Refining an antibody Fv against an HTH deoR-type domain-containing protein

The target is an HTH deoR-type domain-containing protein, possibly just one domain of it, and the binder is an antibody Fv. Every structure and binding effect here comes from computation, not experiment.

Target sequence: MAVDFYKDRFTEENLKKSGLNERQIKAVIYVKEKRKITNRDYQKEFSVSRQTATRDLTELVEKKLFKLQGTGKRDISYLLRAEQMRHK

Starting design: VH: QVQLVQSGAEVKKPGSSVKVSCKASGGTFSDLAISWVRQAPGQGLEWMGGINPESGSTNYAQKFQGRVTITADESTSTAYMELSSLRSEDTAVYYCARTYIMGVDDDEDVWGQGTTVTVSS VL: QSVLTQPPSVSEAPRQRVTISCSGSSSNIDMILFNWYQQLPGKAPKLLIYYNNDRPSGVSDRFSGSKSGTSASLAISGLQSEDEADYYCAALDLGTSSVVFGGGTQLTVL

The two are predicted to dock like this:
């Protein structure tokens, strides 16, 4: 199941091994519960600037923990990314 | 697999408008954004804007803001791009595409065949 | 002038490896998630790489992407005559919620 699959990747122990900072770890936990986070949510939740939120969220996407949602909209959401086998 | 079929070539006079259609078939119309990308002869690709067909939300490149209108009709699985106040510089091939950006997690890269719009000087 | 700068052309011999660069402004942290497109003569573009380094189903592993800072690179190994095409990078600008294409690179296989 897709939900069961990415829950295993998103334990606090596994997240600590990924080189994430404390905000980023908490952000993953936040999205496990709330299903999504926006840049504005991140700023409010962690009391950081837009630029810091962008850097943290972008790193989560580049580490394949988050994916973007919201095409054609001004506010982009970040969701957990299910692990997918790369095409061979 | 989704296919995108665009309306036919258009020849227009400066100052007029053109409306290009993009009909989706063989898949789900509302899953991913539809983008419009143009290419002038011998030039590169230029993103014009896009629409989320489910919500109707649009976003436009600043260059085209005020001249482009992108719409979608979910009941006919068709997206439209209208460009007004045409100039000779608008002569290009216009593509619709379900590719890109914030929704590509799995292999949804589909482009229309392109629509040639010629604006006579 | 594109905000993403690509070399106008590159060339390399068959079976060799070529790299195409895509340079964005180092000050624009909102420019993220580089894609690469191949455009064969007379055809619509085709996605090769998304999210900096992911390949869609059906794209050969001869194509690989990478990102370093605000710049991206496409590598093509084992060059074949069928690889002769124009290649475009594209990125999402979160600040404007818009897509930016590079100017394109013409690849010749000699």

The prefixes H: and L: mark the binder's heavy and light chains, and unprefixed residues belong to the target. Numbering runs sequentially along each chain, not by an antibody scheme.

In the starting model, CDR-L1 lies along a target helix. L:D30 forms a salt bridge with R50, L:I29 rests against Q51 and T54, L:I32 meets T58, and L:L33 reaches V61 and the strand residue L68. In CDR-L2, L:Y51 also touches V61, L:N53 hydrogen-bonds to K64, and L:D54 pairs with K64 and R81. Framework residue L:K67 pairs with E62. The heavy chain meets a target loop, with H:M102 on T71 and H:N59 on G72, while H:D105 forms a salt bridge with the target's K67. This design is the first lead.

Step 1. The H:A33V variant's predicted affinity probably rises above that of the starting design. In CDR-H1, alanine only grazes T71, whereas valine settles against both G70 and T71. Nearby, H:N59 gains contact with T71 and a hydrogen bond to its backbone, although L:I29 loses Q51. Glycine leaves the target's backbone exposed, and valine's two methyl groups plausibly fill the space beside it. H:A33V is carried forward.

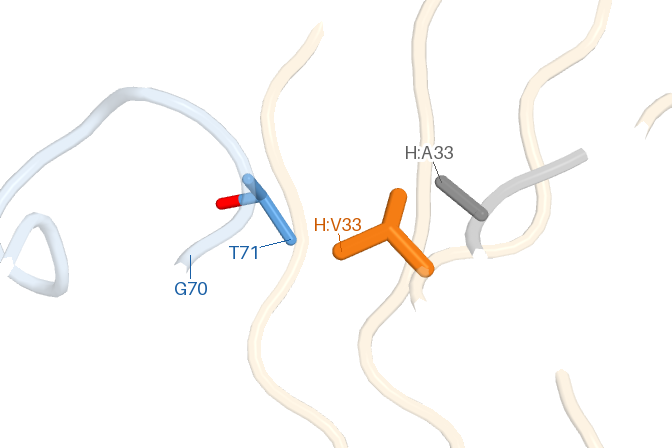
H:A33V beside G70 and T71, with the old side chain in gray, the new one in orange and target residues in blue. Throughout, dashed lines are the polar contacts of just the one model drawn; some don't hold up in repeat predictions, and the text doesn't count them.

Step 2. The H:N59Y/L:R55Y change is predicted to hurt binding badly. In the current lead, H:N59 of CDR-H2 hydrogen-bonds to the T71 backbone and touches T71 and K73, while L:R55 of CDR-L2 makes no lasting contact. The variant cannot be placed reliably on the target, so its contacts are unknown. A bulky ring at H:59 might crowd the loop, but neither substitution can be blamed alone. Both are dropped.

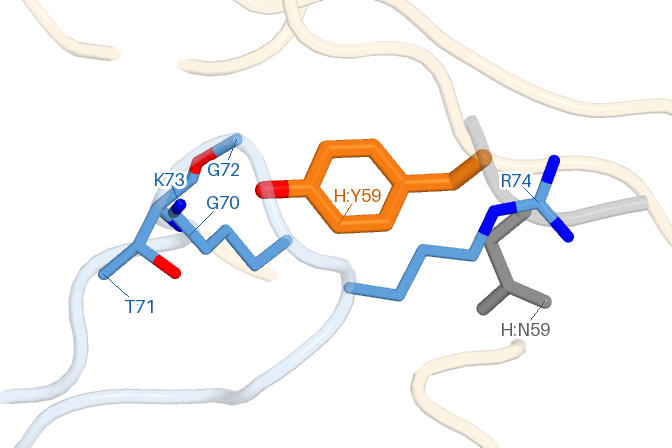
H:N59Y with the target loop from G70 to R74.

Step 3. It seems from the prediction that H:D106N, when placed in the current lead, is inconsequential for binding. Neither aspartate nor asparagine at this CDR-H3 position holds a steady contact with the target, so removing the charge probably costs and gains little. The lead is unchanged.

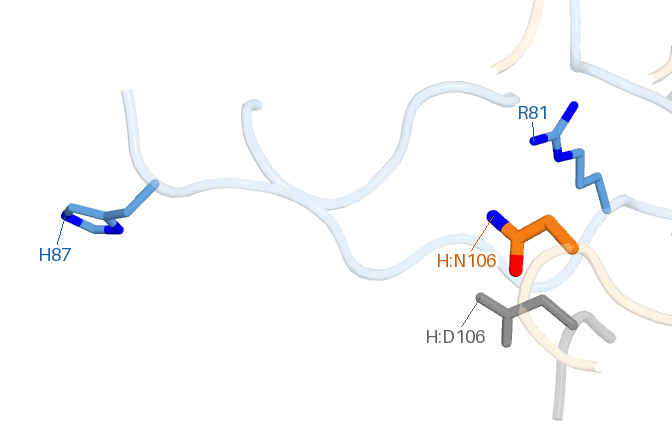
H:D106N with target residues R81 and H87.

Step 4. The L:L94N variant's computed affinity probably sinks below the current lead's. This CDR-L3 leucine lightly brushes T54, T58, I76 and Y78, while asparagine brushes only T54 and I76. Even a loose fit may shelter these partly nonpolar surfaces, a job that a polar amide does poorly. Leucine stays.

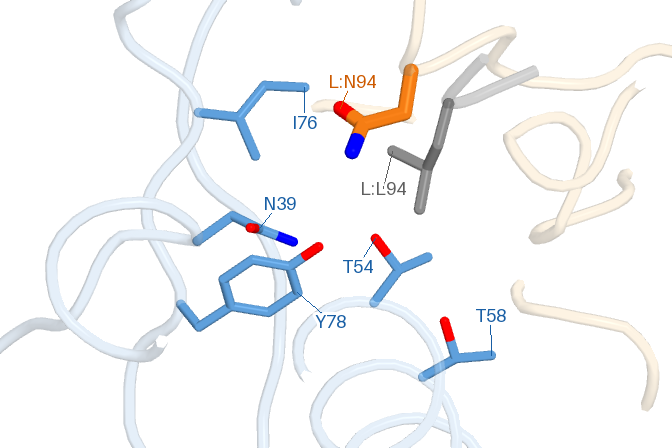
L:L94N among N39, T54, T58, I76 and Y78.

Step 5. The L:S97N change is expected to hurt binding. Serine, in CDR-L3, hydrogen-bonds to the G72 backbone and lies against K73. Asparagine keeps both interactions and adds I76. Elsewhere, H:M102 gains G70 and L:I29 regains Q51, while H:N59 loses K73. These contacts do not explain the decline, a reminder that a busier interface need not be a better one. The change is discarded.

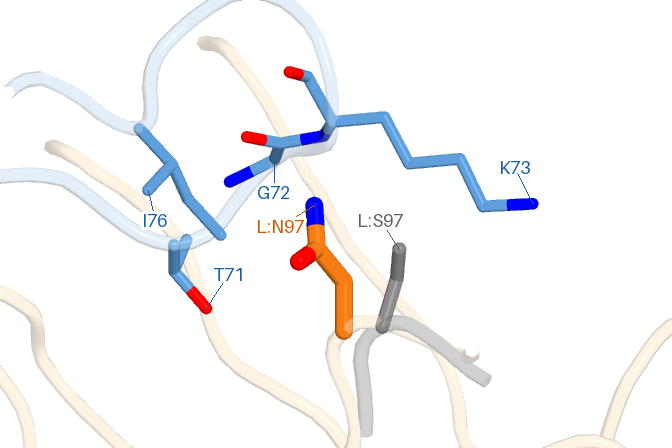
L:S97N beside T71, G72, K73 and I76.

Step 6. In the model, L:S97F appears unfavorable to binding when added to the current lead. Phenylalanine touches G72, K73 and I76 without serine's hydrogen bond. L:K67 gains contact with E62, but H:V33 loses G70 and L:Y51 loses a hydrogen bond to the L68 backbone. These more distant losses suggest that fitting in a large ring shifts the binder. The current lead stands.

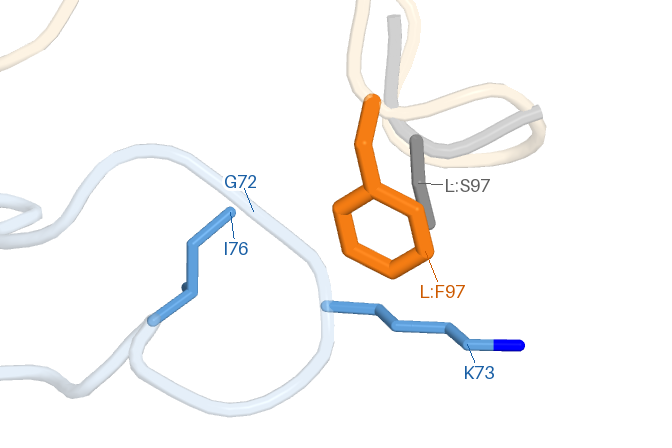
L:S97F beside G72, K73 and I76.

Step 7. The L:N53D variant's predicted affinity probably stays level with the current lead's. In CDR-L2, asparagine's hydrogen bond to K64 becomes a salt bridge from aspartate. An added charge must give up some of its bound water, which may cancel the attraction, and L:D54 already pairs with this lysine. The change is not kept.

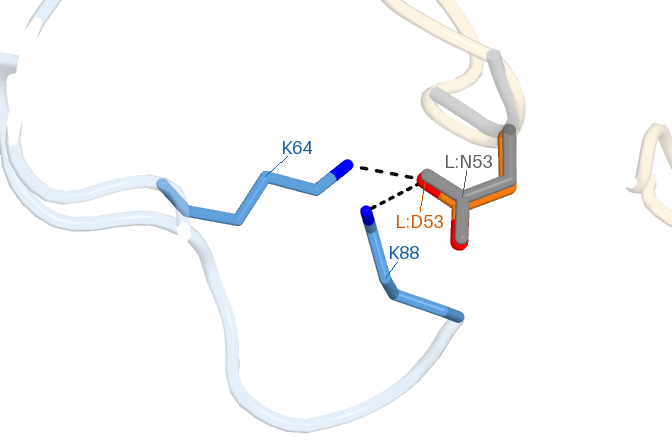
L:N53D with target residues K64 and K88.

Step 8. The H:N59E/L:S97N change hurts binding in the prediction. Glutamate gives up H:N59's hydrogen bond to the T71 backbone and only skims T71, G72 and K73, forming no salt bridge with the lysine. L:N97 touches G72 and K73, this time without a hydrogen bond, and L:I29 regains Q51. Since L:S97N also falls short alone, the glutamate's share is unclear. Neither is retained.

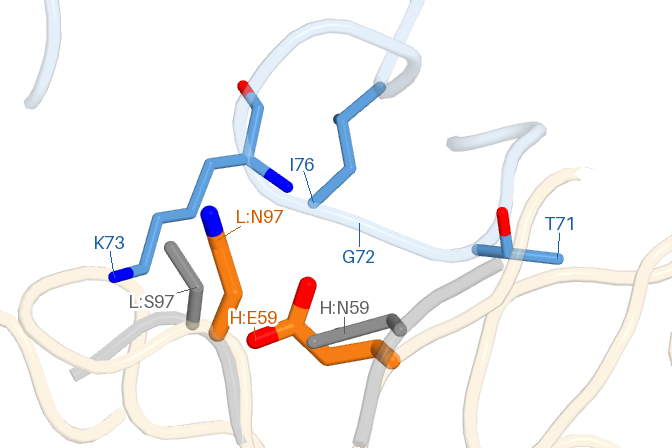
L:S97N and H:N59E around T71, G72, K73 and I76.

Step 9. It seems that L:L33Y, placed in the current lead, is unfavorable to modelled binding. This CDR-L1 leucine sits against the nonpolar pair V61 and L68. Tyrosine keeps both and adds contact and a hydrogen bond with T58. L:Y51 gains contact with L68, but L:N53 loses its hydrogen bond to K64. The larger ring may nudge CDR-L2 aside, though the contacts give no decisive reason. Leucine remains.

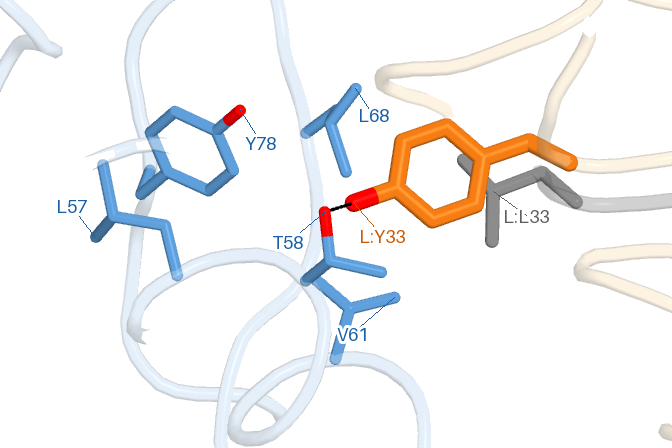
L:L33Y among L57, T58, V61, L68 and Y78.

Step 10. The L:Y50I/L:Y51F variant's expected affinity probably sinks far below the current lead's. Framework residue L:Y50 sits at the fringe of R81 and R86, while L:Y51 lies against V61 and K67 and hydrogen-bonds to the L68 backbone. No trustworthy binding arrangement emerges for the variant. Both hydroxyls and one ring disappear together, so the lost backbone bond is only one possible cause. Both tyrosines stay.

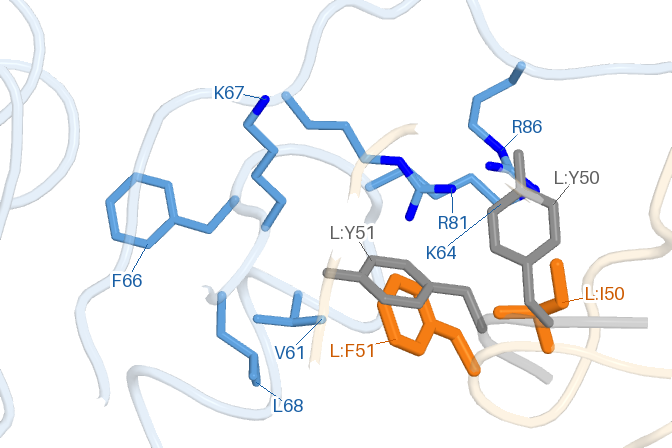
L:Y51F and L:Y50I with V61, K64, F66, K67, L68, R81 and R86.

Step 11. The H:S57A/L:M31H change is predicted to help binding. In CDR-H2, serine only grazes T71 and D75, whereas alanine sits snugly against D75. In CDR-L1, methionine has no stable contact, but histidine lies along Q51, T54 and R55 and hydrogen-bonds to the Q51 backbone. Its neighbors shift too: L:D30 gains R55, L:L33 trades L68 for T58 and E62, and L:I32 leaves T58. A ring that can also hydrogen-bond plausibly suits this polar helix face, but the credit belongs to the pair. Both changes enter the lead.

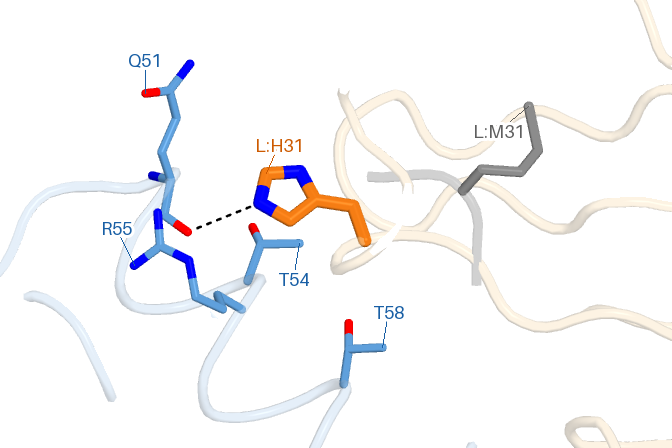
L:M31H beside Q51, T54, R55 and T58, with the old binder laid onto the new pose.

Step 12. Placed in the current lead, H:G50H is computed to be unfavorable to binding. Glycine in CDR-H2 is only marginally in reach of T71, and histidine presses against it. However, H:N59 loses both its contact and its hydrogen bond with T71, and L:Y51 loses the target's K67. The ring seems to displace an existing partner instead of filling empty space. Glycine is kept.

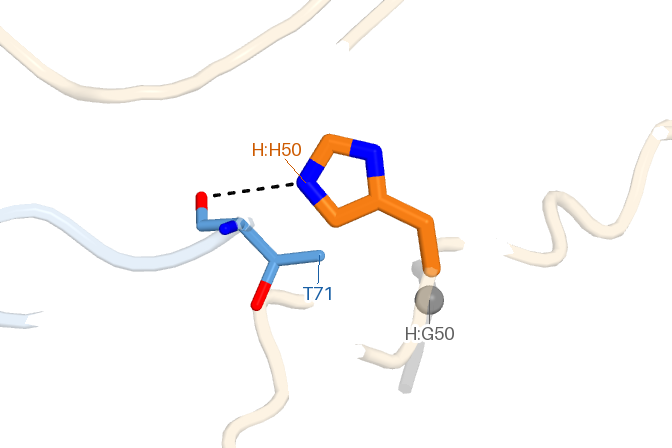
H:G50H next to T71.

Step 13. The L:L94F variant's predicted affinity probably falls well below the current lead's. By now, leucine rests against T58 and L68, and phenylalanine keeps only L68. L:D54 gains contact with K64, but L:Y51 loses the target's K67 and its bond to the L68 backbone, and the salt bridge from L:K67 to E62 breaks. Together with step 4, this suggests that the site needs leucine's shape as well as its nonpolar character. The change is rejected.

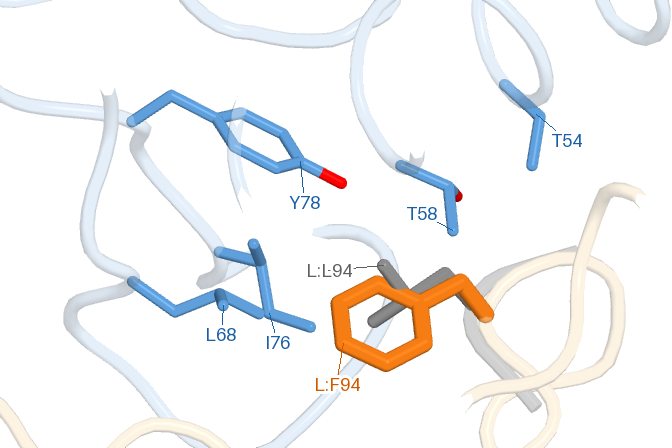
L:L94F among T54, T58, L68, I76 and Y78.

Step 14. The L:S97P change helps binding, according to the model. In the current lead, serine touches G72 and K73 and hydrogen-bonds to the K73 backbone. Proline gives up that bond and nestles against G72, K73 and I76. H:N52 gains G70, while H:N59 loses its bond to T71. Asparagine and phenylalanine also reach I76 in steps 5 and 6, so that contact alone is no explanation. Proline's compact ring may instead steady CDR-L3 in a suitable shape. It joins the lead.

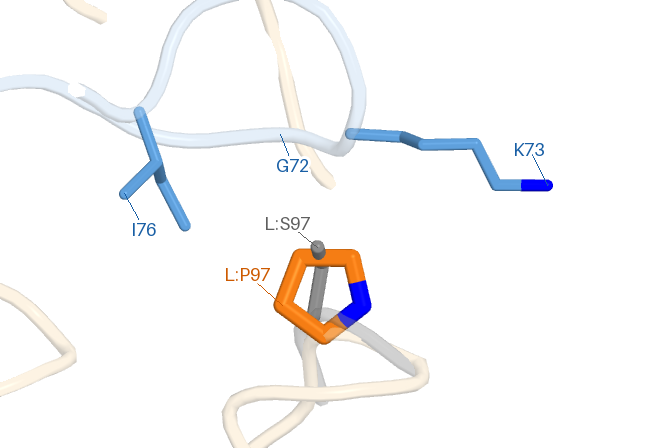
L:S97P beside G72, K73 and I76.

Step 15. It seems that L:H31F, when placed in the current lead, is strongly unfavorable to predicted binding. Histidine touches Q51, T54 and R55 and bonds to the Q51 backbone, whereas phenylalanine keeps no steady contact. The heavy chain also shifts: H:N52 loses G70 and D75, and H:N59 loses G72, though it and H:M102 gain interactions with T71. Like the original methionine, phenylalanine lacks histidine's polar nitrogens, which probably anchor this position. Histidine stays.

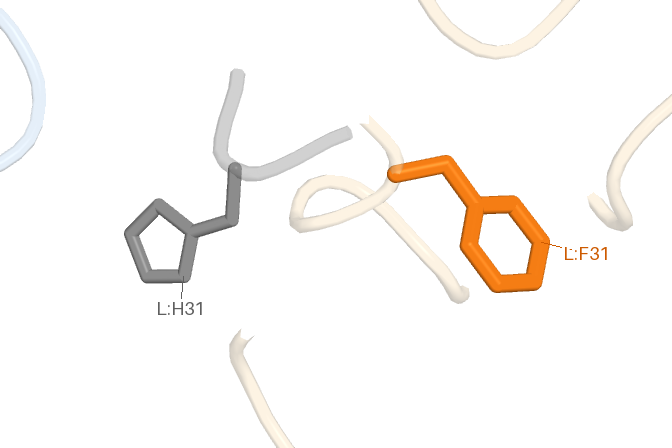
L:H31F with the old binder laid onto the new pose and no target residue close enough to draw.

The best design is the lead from step 14, carrying H:A33V/H:S57A/L:M31H/L:S97P. It is predicted to bind far better than the starting design, and its interface is modelled with confidence.

Final design: VH: QVQLVQSGAEVKKPGSSVKVSCKASGGTFSDLVISWVRQAPGQGLEWMGGINPESGATNYAQKFQGRVTITADESTSTAYMELSSLRSEDTAVYYCARTYIMGVDDDEDVWGQGTTVTVSS VL: QSVLTQPPSVSEAPRQRVTISCSGSSSNIDHILFNWYQQLPGKAPKLLIYYNNDRPSGVSDRFSGSKSGTSASLAISGLQSEDEADYYCAALDLGTPSVVFGGGTQLTVL

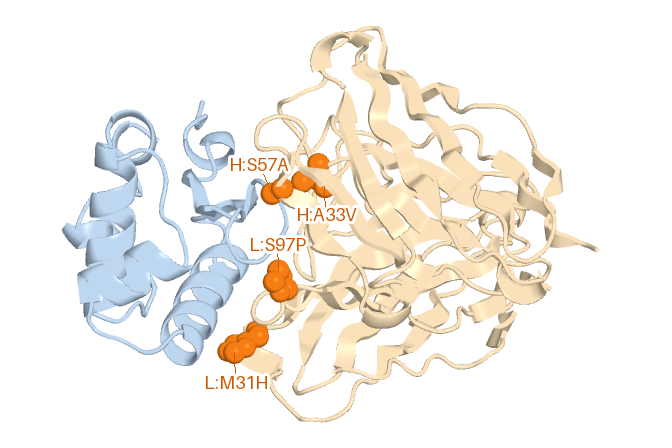
The whole final complex, with the target in pale blue, the binder in pale orange and side chains that differ from the start as orange spheres.

What does this target want from a binder? Along its helix, the predictions favor a hydrogen-bonding ring, L:H31, beside Q51, T54 and R55. They favor leucines at L:33, against T58, V61 and E62, and at L:94, against T58 and L68. The tyrosines L:Y50 and L:Y51 are best kept, bonding to R81 and the L68 backbone respectively. Complementary charges line the edge, with L:D54 facing K64 and R81, and L:K67 facing E62.

Around the loop from G70 to I76, the predictions favor compact residues: valine at H:33, proline at L:97, glycine at H:50 and, tested only alongside L:M31H, alanine at H:57. Small polar side chains complete this patch, with H:N52 and H:S55 bonding to D75 and H:N59 resting on T71 and G72.

The predictions argue against added ring bulk at H:50, L:33, L:94 and L:97, asparagine at L:94 or L:97, and a purely nonpolar ring at L:31. Altering charge at H:106 or L:53 brings no computed benefit. A new contact is best judged together with the contacts it displaces.